# An antibody Fv modelled against a SiaC family protein

## The starting design

The starting design is an antibody Fv that lies across two helical stretches and an adjoining loop of its target, a SiaC family regulatory phosphoprotein domain-containing protein from unclassified Bacteroidota. All structures here are computed, so every effect on binding is a prediction and not a measurement.

Target sequence: MNTLRIESTEISPKIVYDANKYHFEIIGESRPENVREFYDPVIEWMDNFINEINIEKELNFDFKLEYFNSSSAKYILDILYKLTEYNAKGLIITINWYYEDGDDDMLEAGQEMSRMVSFKFNYVIILD

Starting design: VH: QVQLQESGAELVRPGASVKLSCKASGYTFTMYPMNWVKQRPGQGLEWIGNIIPFFDIINYNQKFKDKATLTVDKSSNTAYIQLSSPTSEDSAVYYCTRIGGDESYWGQGTTLTVSA VL: DIQLTQSPALMSASPGEKVTMTCSASSSVNSVYWYQQKPRSSPKPWIYLTDDLYSGVPARFSGSGSGTSYSLTISSMEAEDAATYYCQQFYYYRLTFGGGTKLELK

The predicted pose of the binder on its target:
Amino acid sequence: MNTLRIESTEISPKIVYDANKYHFEIIGESRPENVREFYDPVIEWMDNFINEINIEKELNFDFKLEYFNSSSAKYILDILYKLTEYNAKGLIITINWYYEDGDDDMLEAGQEMSRMVSFKFNYVIILD
Amino acid sequence: QVQLQESGAELVRPGASVKLSCKASGYTFTMYPMNWVKQRPGQGLEWIGNIIPFFDIINYNQKFKDKATLTVDKSSNTAYIQLSSPTSEDSAVYYCTRIGGDESYWGQGTTLTVSA
Amino acid sequence: DIQLTQSPALMSASPGEKVTMTCSASSSVNSVYWYQQKPRSSPKPWIYLTDDLYSGVPARFSGSGSGTSYSLTISSMEAEDAATYYCQQFYYYRLTFGGGTKLELK
Repeated sequence: MNTLRIESTEISPKIVYDANKYHFEIIGESRPENVREFYDPVIEWMDNFINEINIEKELNFDFKLEYFNSSSAKYILDILYKLTEYNAKGLIITINWYYEDGDDDMLEAGQEMSRMVSFKFNYVIILD
Repeated sequence: QVQLQESGAELVRPGASVKLSCKASGYTFTMYPMNWVKQRPGQGLEWIGNIIPFFDIINYNQKFKDKATLTVDKSSNTAYIQLSSPTSEDSAVYYCTRIGGDESYWGQGTTLTVSA
Repeated sequence: DIQLTQSPALMSASPGEKVTMTCSASSSVNSVYWYQQKPRSSPKPWIYLTDDLYSGVPARFSGSGSGTSYSLTISSMEAEDAATYYCQQFYYYRLTFGGGTKLELK
């Protein structure tokens, strides 16, 4: 599969899903005006990827979100649940949840999502 | 200590809307999903739906989406389930529960009886 | 939704017997939770994430499985183990329960 690449805007994150390196990332702020229009292609790409999973590889997923609103949170949860679907098919997955030093809200958001999906995250502090 | 305190038993006539409550204490209410589970006498457990207060997300089991309405009051740490147009099929024990990871807490259950 | 089928629906065991009950999922899941329920009581958390015991659960209990096939085992039946056991799974943000296995003391 080709890499999924979406460049960031002031209100939407950068997305890079590298299907060859098995390294996926979401970076920046997520408050798009049309959350469905933004995230539907991301979910569709992930739906197609399930058919090409090589369980001999290990997926690393970096969540480097500075902020996200409620409507984005729903899609972020859907992405996380899709990852658990990959794991149920045998793929080893590491989820890295990044947060800035002192951003307790972002750390807590990651902890809540980890409990919801019943999947352990690595929490990575961003220092200057 | 985590506690989920449900409202008392209810006896209602068919069609009379009813609202059950679950007051949470001992944890940060908004940080955890609140689930509702139905159990008819002598029957198994059925998931009705949940609310994820931190993200303002509500999910329903499709079977219950036209029967149940889930809400929360974040200021009082209370979750609610409202049952529309109750029938004898709605006579059951209703549990609120917080499940996730290594944690699982259940309310004591509220018995709803729908009589003729 | 993913369906969980528990087998057997009803079983009995004498003290000291090994007990095994199963939970089958209609499609692959990551893990299964187990609950013990006695009459007129709310379900008690018993096993989480397939094979981890909740605090206070006796060591004679164990869980195992992967994919679509999961089990709960009691290495040596005791009278207090007579109860109904439910399996449960998460799929996305939804929960599904099995129909239960009622375990009686013989």

Binder residues are labelled HC (heavy chain) or LC (light chain) and numbered sequentially along each chain; unlabelled residues belong to the target. HC F55 rests on target A73, L77, M113 and M116, with HC I57 against K74 and HC Y32 against R115. LC Y92 and LC Y93 pack on Y81 and hydrogen-bond to the charged residues around it, while LC N30 reaches T84 and A88. Each step mutates the parent sequence, meaning the best design so far.

## The heavy-chain loops

The first step introduces HC G100R, and the parent sequence is predicted to be the better binder of the two. The CDR-H3 glycine only grazes target R115, and the variant cannot be placed reliably. A bulky cation may be unwelcome so near another arginine.

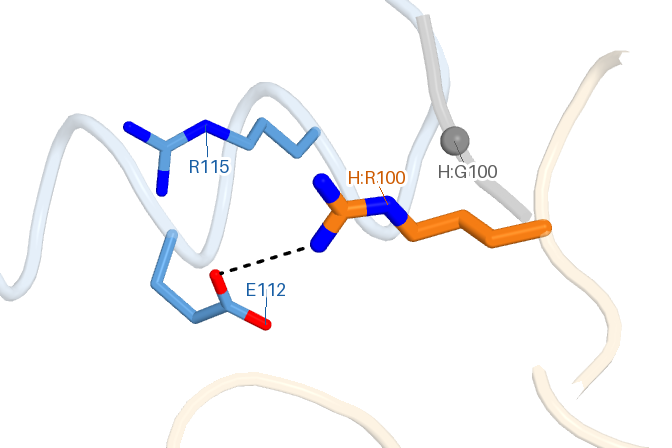
HC G100R near target E112 and R115, with the old side chain in gray, the new one in orange and target residues in blue. The close-ups each come from a single predicted structure, whose polar contacts are dashed; the text counts only contacts that most of the models share.

With HC Y32H and HC G101A together, the modelled complex seems more loosely bound. In the parent, the CDR-H1 tyrosine packs on target R115 and the glycine brushes R115 and S118. The variant has no dependable pose, and either lost aromatic surface or a stiffer CDR-H3 could be responsible.

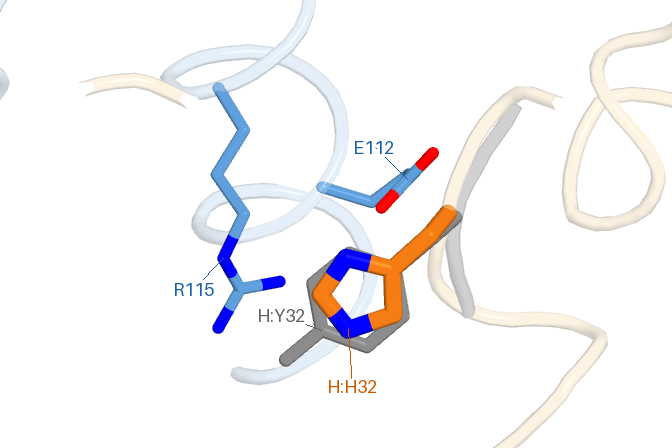
HC Y32H near target E112 and R115, with the variant laid onto the earlier design's pose.

In this binder, HC F54L boosts predicted binding and is carried forward. Neither side chain at this CDR-H2 position touches the target consistently, but neighbouring HC F55 exchanges its contact with target M116 for one with K74. The benefit may be indirect, through the way the loop settles.

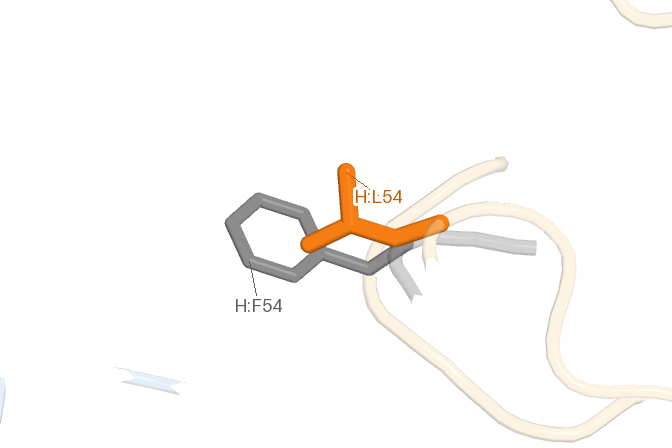
HC F54L, with the old binder laid onto the new pose and no target residue close enough to be drawn.

Between the parent sequence and the HC E103Q variant, the predicted advantage lies with the variant, which becomes the new parent. Glutamine preserves the packing on target R115 but gives up the salt bridge, and HC G101 loses a backbone hydrogen bond to that arginine. However, HC D102 now forms the bridge, and HC Y32 hydrogen-bonds to target E112. Which carboxylate meets R115 therefore appears to matter.

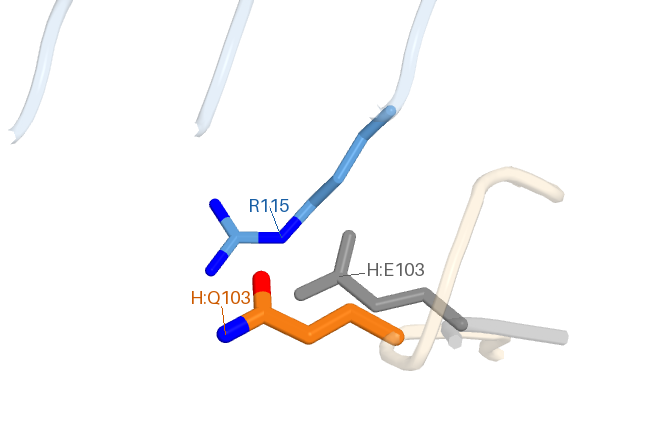
HC E103Q beside target R115.

With HC F55I, the computed complex seems less tightly held, and phenylalanine stays. Isoleucine still covers target K74 and L77 and adds A73, but HC R98 comes close to the like-charged R115, and LC N30 loses its packing on A88. The smaller, branched residue may seat the whole Fv less favorably.

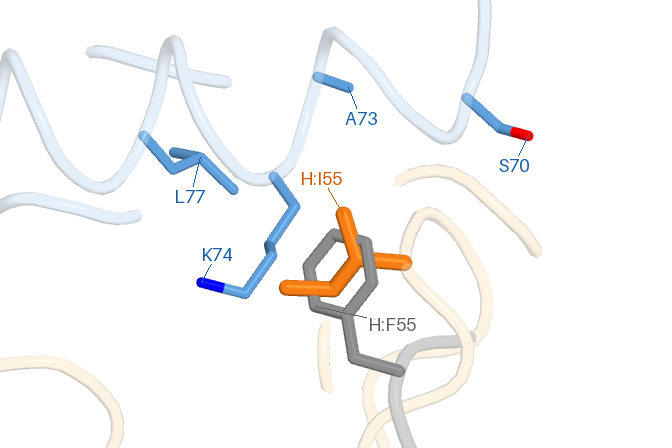
HC F55I among target S70, A73, K74 and L77.

## The light chain along the Y81 helix

LC Y91N leaves predicted binding about the same and is not adopted. This CDR-L3 tyrosine barely reaches target E85, and asparagine makes no lasting contact. Although LC Y92 loses its backbone hydrogen bond to target Y81, the ring at LC position 91 seems to contribute little.

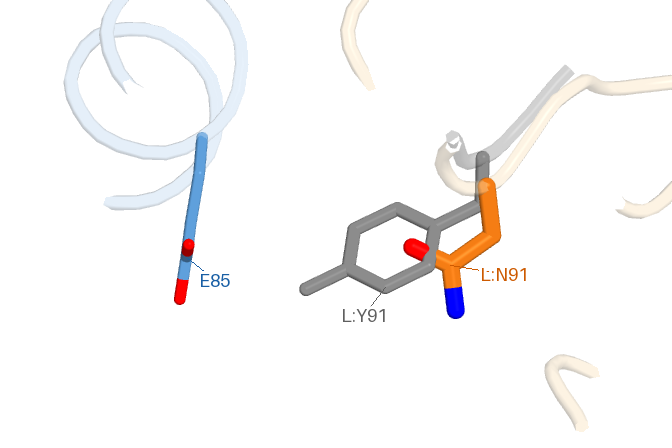
LC Y91N near target E85.

Set against the LC S28I variant, the parent sequence is the far better predicted binder. The CDR-L1 serine hydrogen-bonds to the backbone of target A88, which an isoleucine side chain cannot do. The variant yields no trustworthy pose, so lost polarity and added bulk both remain possible causes.

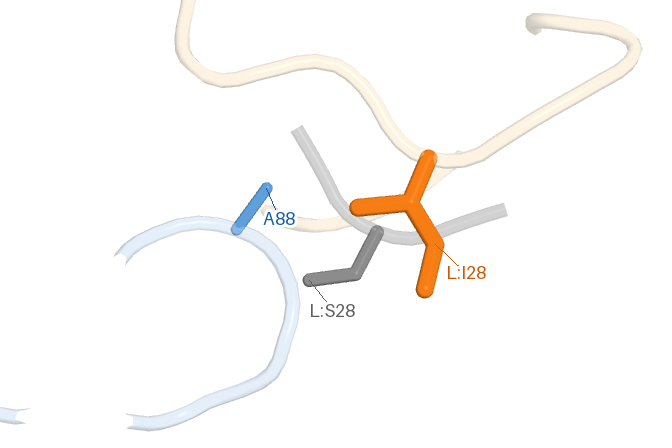
LC S28I beside target A88.

With LC N30S, the modelled complex seems more tightly bound, and the mutation is kept. Asparagine hydrogen-bonds to target N87 and the backbone of T84 and A88, and packs on T84, A88 and F119. Serine retains only the N87 bond and the A88 packing. These contacts do not explain the gain, though a smaller residue may fit the helix end more easily.

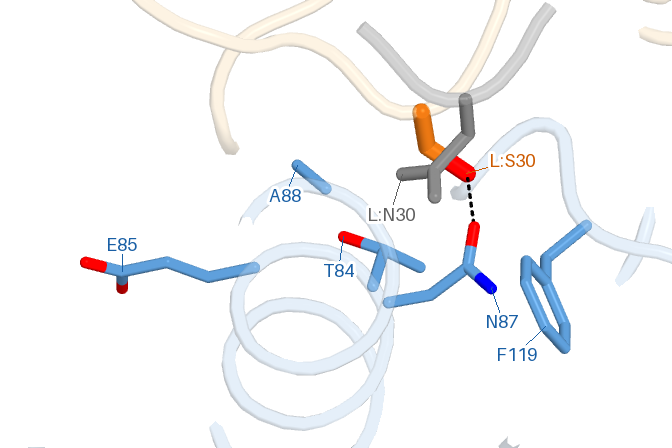
LC N30S among target T84, E85, N87, A88 and F119.

Combining HC D102E with LC Y92M sharply reduces predicted binding, and both are discarded. The longer carboxylate still pairs with target R115. Methionine, by contrast, scarcely meets Y81, whereas tyrosine packs on Y81 and K82 and hydrogen-bonds to Y81, K82 and E85. The loss of that network is the likelier cause, but neither mutation is tested alone.

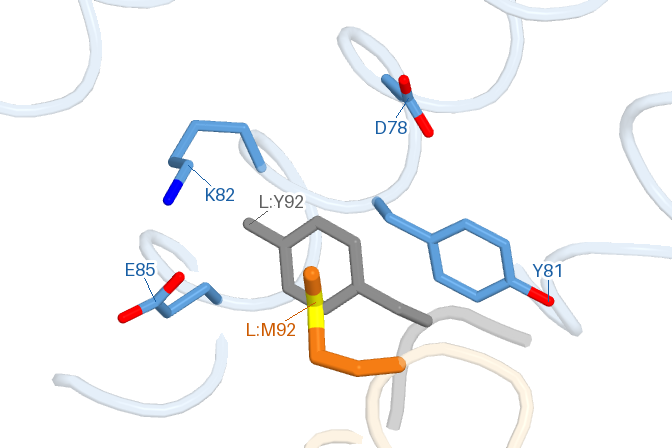
LC Y92M facing target D78, Y81, K82 and E85.

## The R115 helix and the adjoining loop

Of the parent sequence and a variant carrying HC Y32R and LC L49W, the better predicted binder is the variant, so both mutations are carried forward. Where tyrosine packs on target E112, arginine forms a salt bridge and also lies against M116. The CDR-L2 tryptophan covers target S118 and K120, as leucine does, with a broader surface. Elsewhere, HC M31 gains contact with M113 and LC Y93 with M116, while LC F90 leaves S118. Charge pairing and better packing may both help, and their shares cannot be separated.

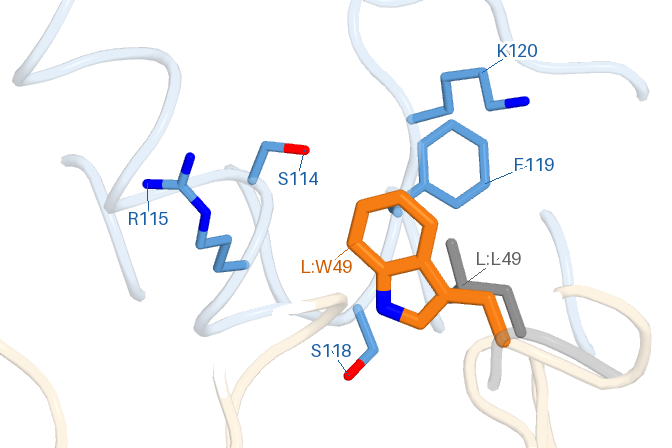
LC L49W against target S114, R115, S118, F119 and K120.

With HC D102Q, the computed complex seems much more loosely bound. Aspartate supplies the salt bridge to target R115, and the neutral replacement leaves no credible pose. With HC position 103 already neutral, this mutation probably removes the arginine's remaining charge partner.

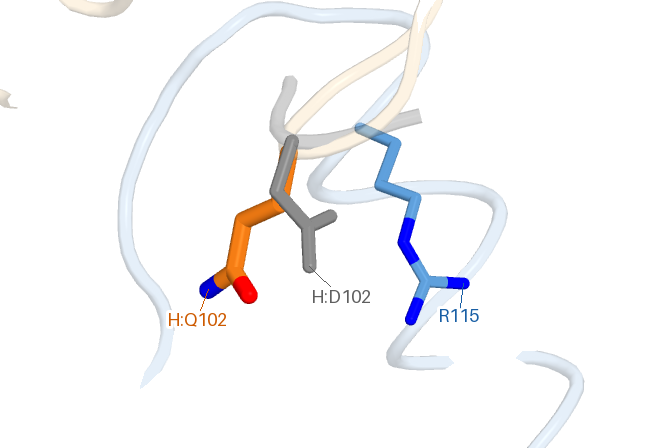
HC D102Q near target R115, with the variant laid onto the earlier design's pose.

## Contacts around K74, Y81 and M116

HC I57E does not appreciably alter predicted binding, and the parent sequence stands. Packing on target K74 gives way to a salt bridge with it. The new attraction may only offset the lost nonpolar contact and the cost of stripping water from the charges.

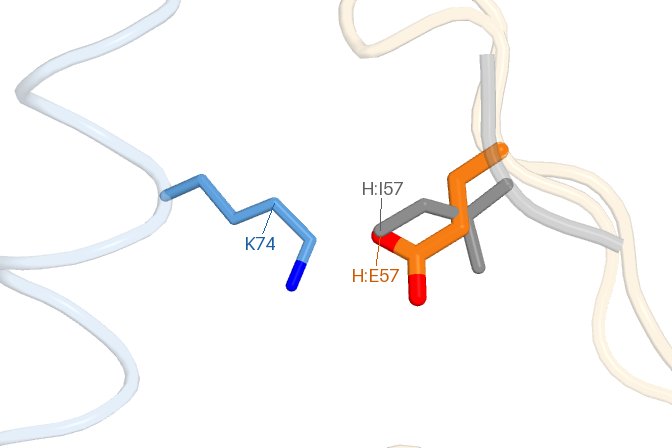
HC I57E beside target K74.

Compared with the HC P33F variant, the parent sequence is expected to bind better. Phenylalanine packs on target M116 as proline does, but HC R32 and LC Y93 both lose that methionine. LC Y93 picks up L77, and HC R32 approaches the like-charged R115. The large ring seems to displace its neighbours.

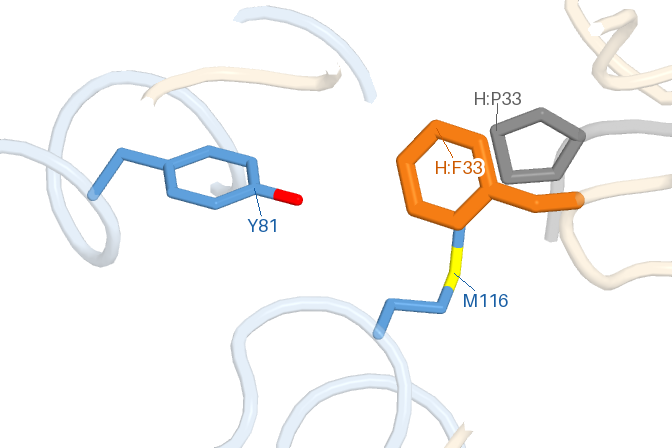
HC P33F near target Y81 and M116.

With HC F55I and LC Y92D together, the modelled complex seems far more loosely bound, and the pair is rejected. Isoleucine touches target S70 and K74 but loses A73 and L77. Aspartate forfeits the tyrosine's contacts with Y81, K82 and E85 and sits near the like-charged D78. HC R32 also nears R115, and new packing on M116 and F119 comes with lost contacts at S70 and N87. Since HC F55I alone is less damaging in an earlier parent, LC Y92D plausibly adds to the penalty.

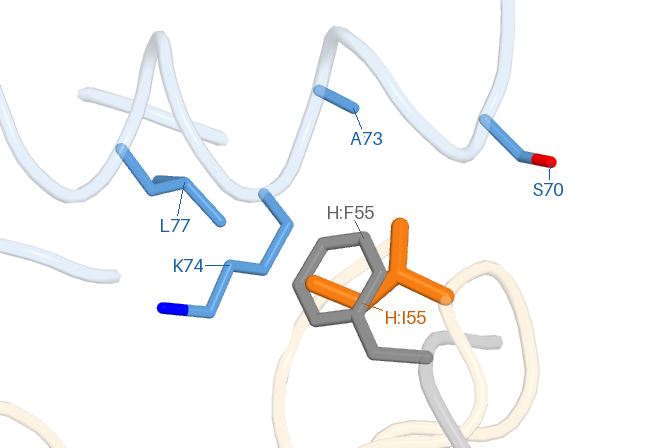
HC F55I against target S70, A73, K74 and L77.

## The resulting interface

The best design carries HC Y32R, HC F54L, HC E103Q, LC N30S and LC L49W. It is predicted to bind far better than the starting design, and its interface is modelled with confidence.

Final design: VH: QVQLQESGAELVRPGASVKLSCKASGYTFTMRPMNWVKQRPGQGLEWIGNIIPLFDIINYNQKFKDKATLTVDKSSNTAYIQLSSPTSEDSAVYYCTRIGGDQSYWGQGTTLTVSA VL: DIQLTQSPALMSASPGEKVTMTCSASSSVSSVYWYQQKPRSSPKPWIYWTDDLYSGVPARFSGSGSGTSYSLTISSMEAEDAATYYCQQFYYYRLTFGGGTKLELK

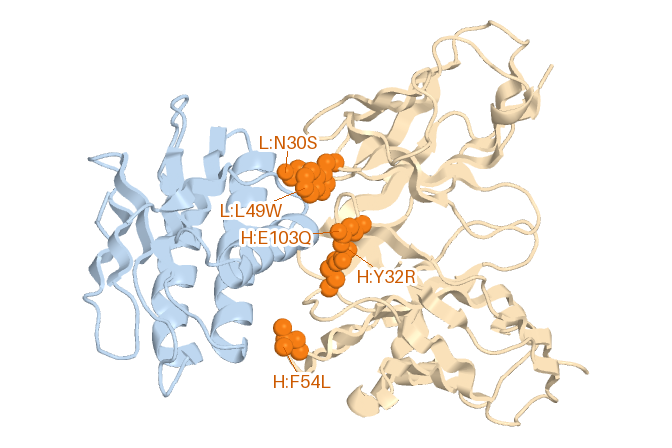
The whole final complex, with the target in pale blue, the binder in pale orange and side chains that differ from the start as orange spheres.

The predictions favor an acidic residue at HC 102 to meet target R115, with neutral glutamine at HC 103. They favor phenylalanine at HC 55 over A73, K74 and L77, leucine beside it at HC 54, and compact proline at HC 33 against M116. Tyrosines at LC 92 and 93 suit Y81 and its charged neighbours, and small serines at LC 28 and 30 suit N87 and A88. Arginine at HC 32, facing E112, and tryptophan at LC 49, over S118 and K120, are supported as a pair.

HC 57 and LC 91 each tolerate the one substitution tried. The models argue against arginine at HC 100, neutralizing HC 102, bulk at HC 33 or LC 28, isoleucine at HC 55 and, less directly, removing the tyrosine at LC 92.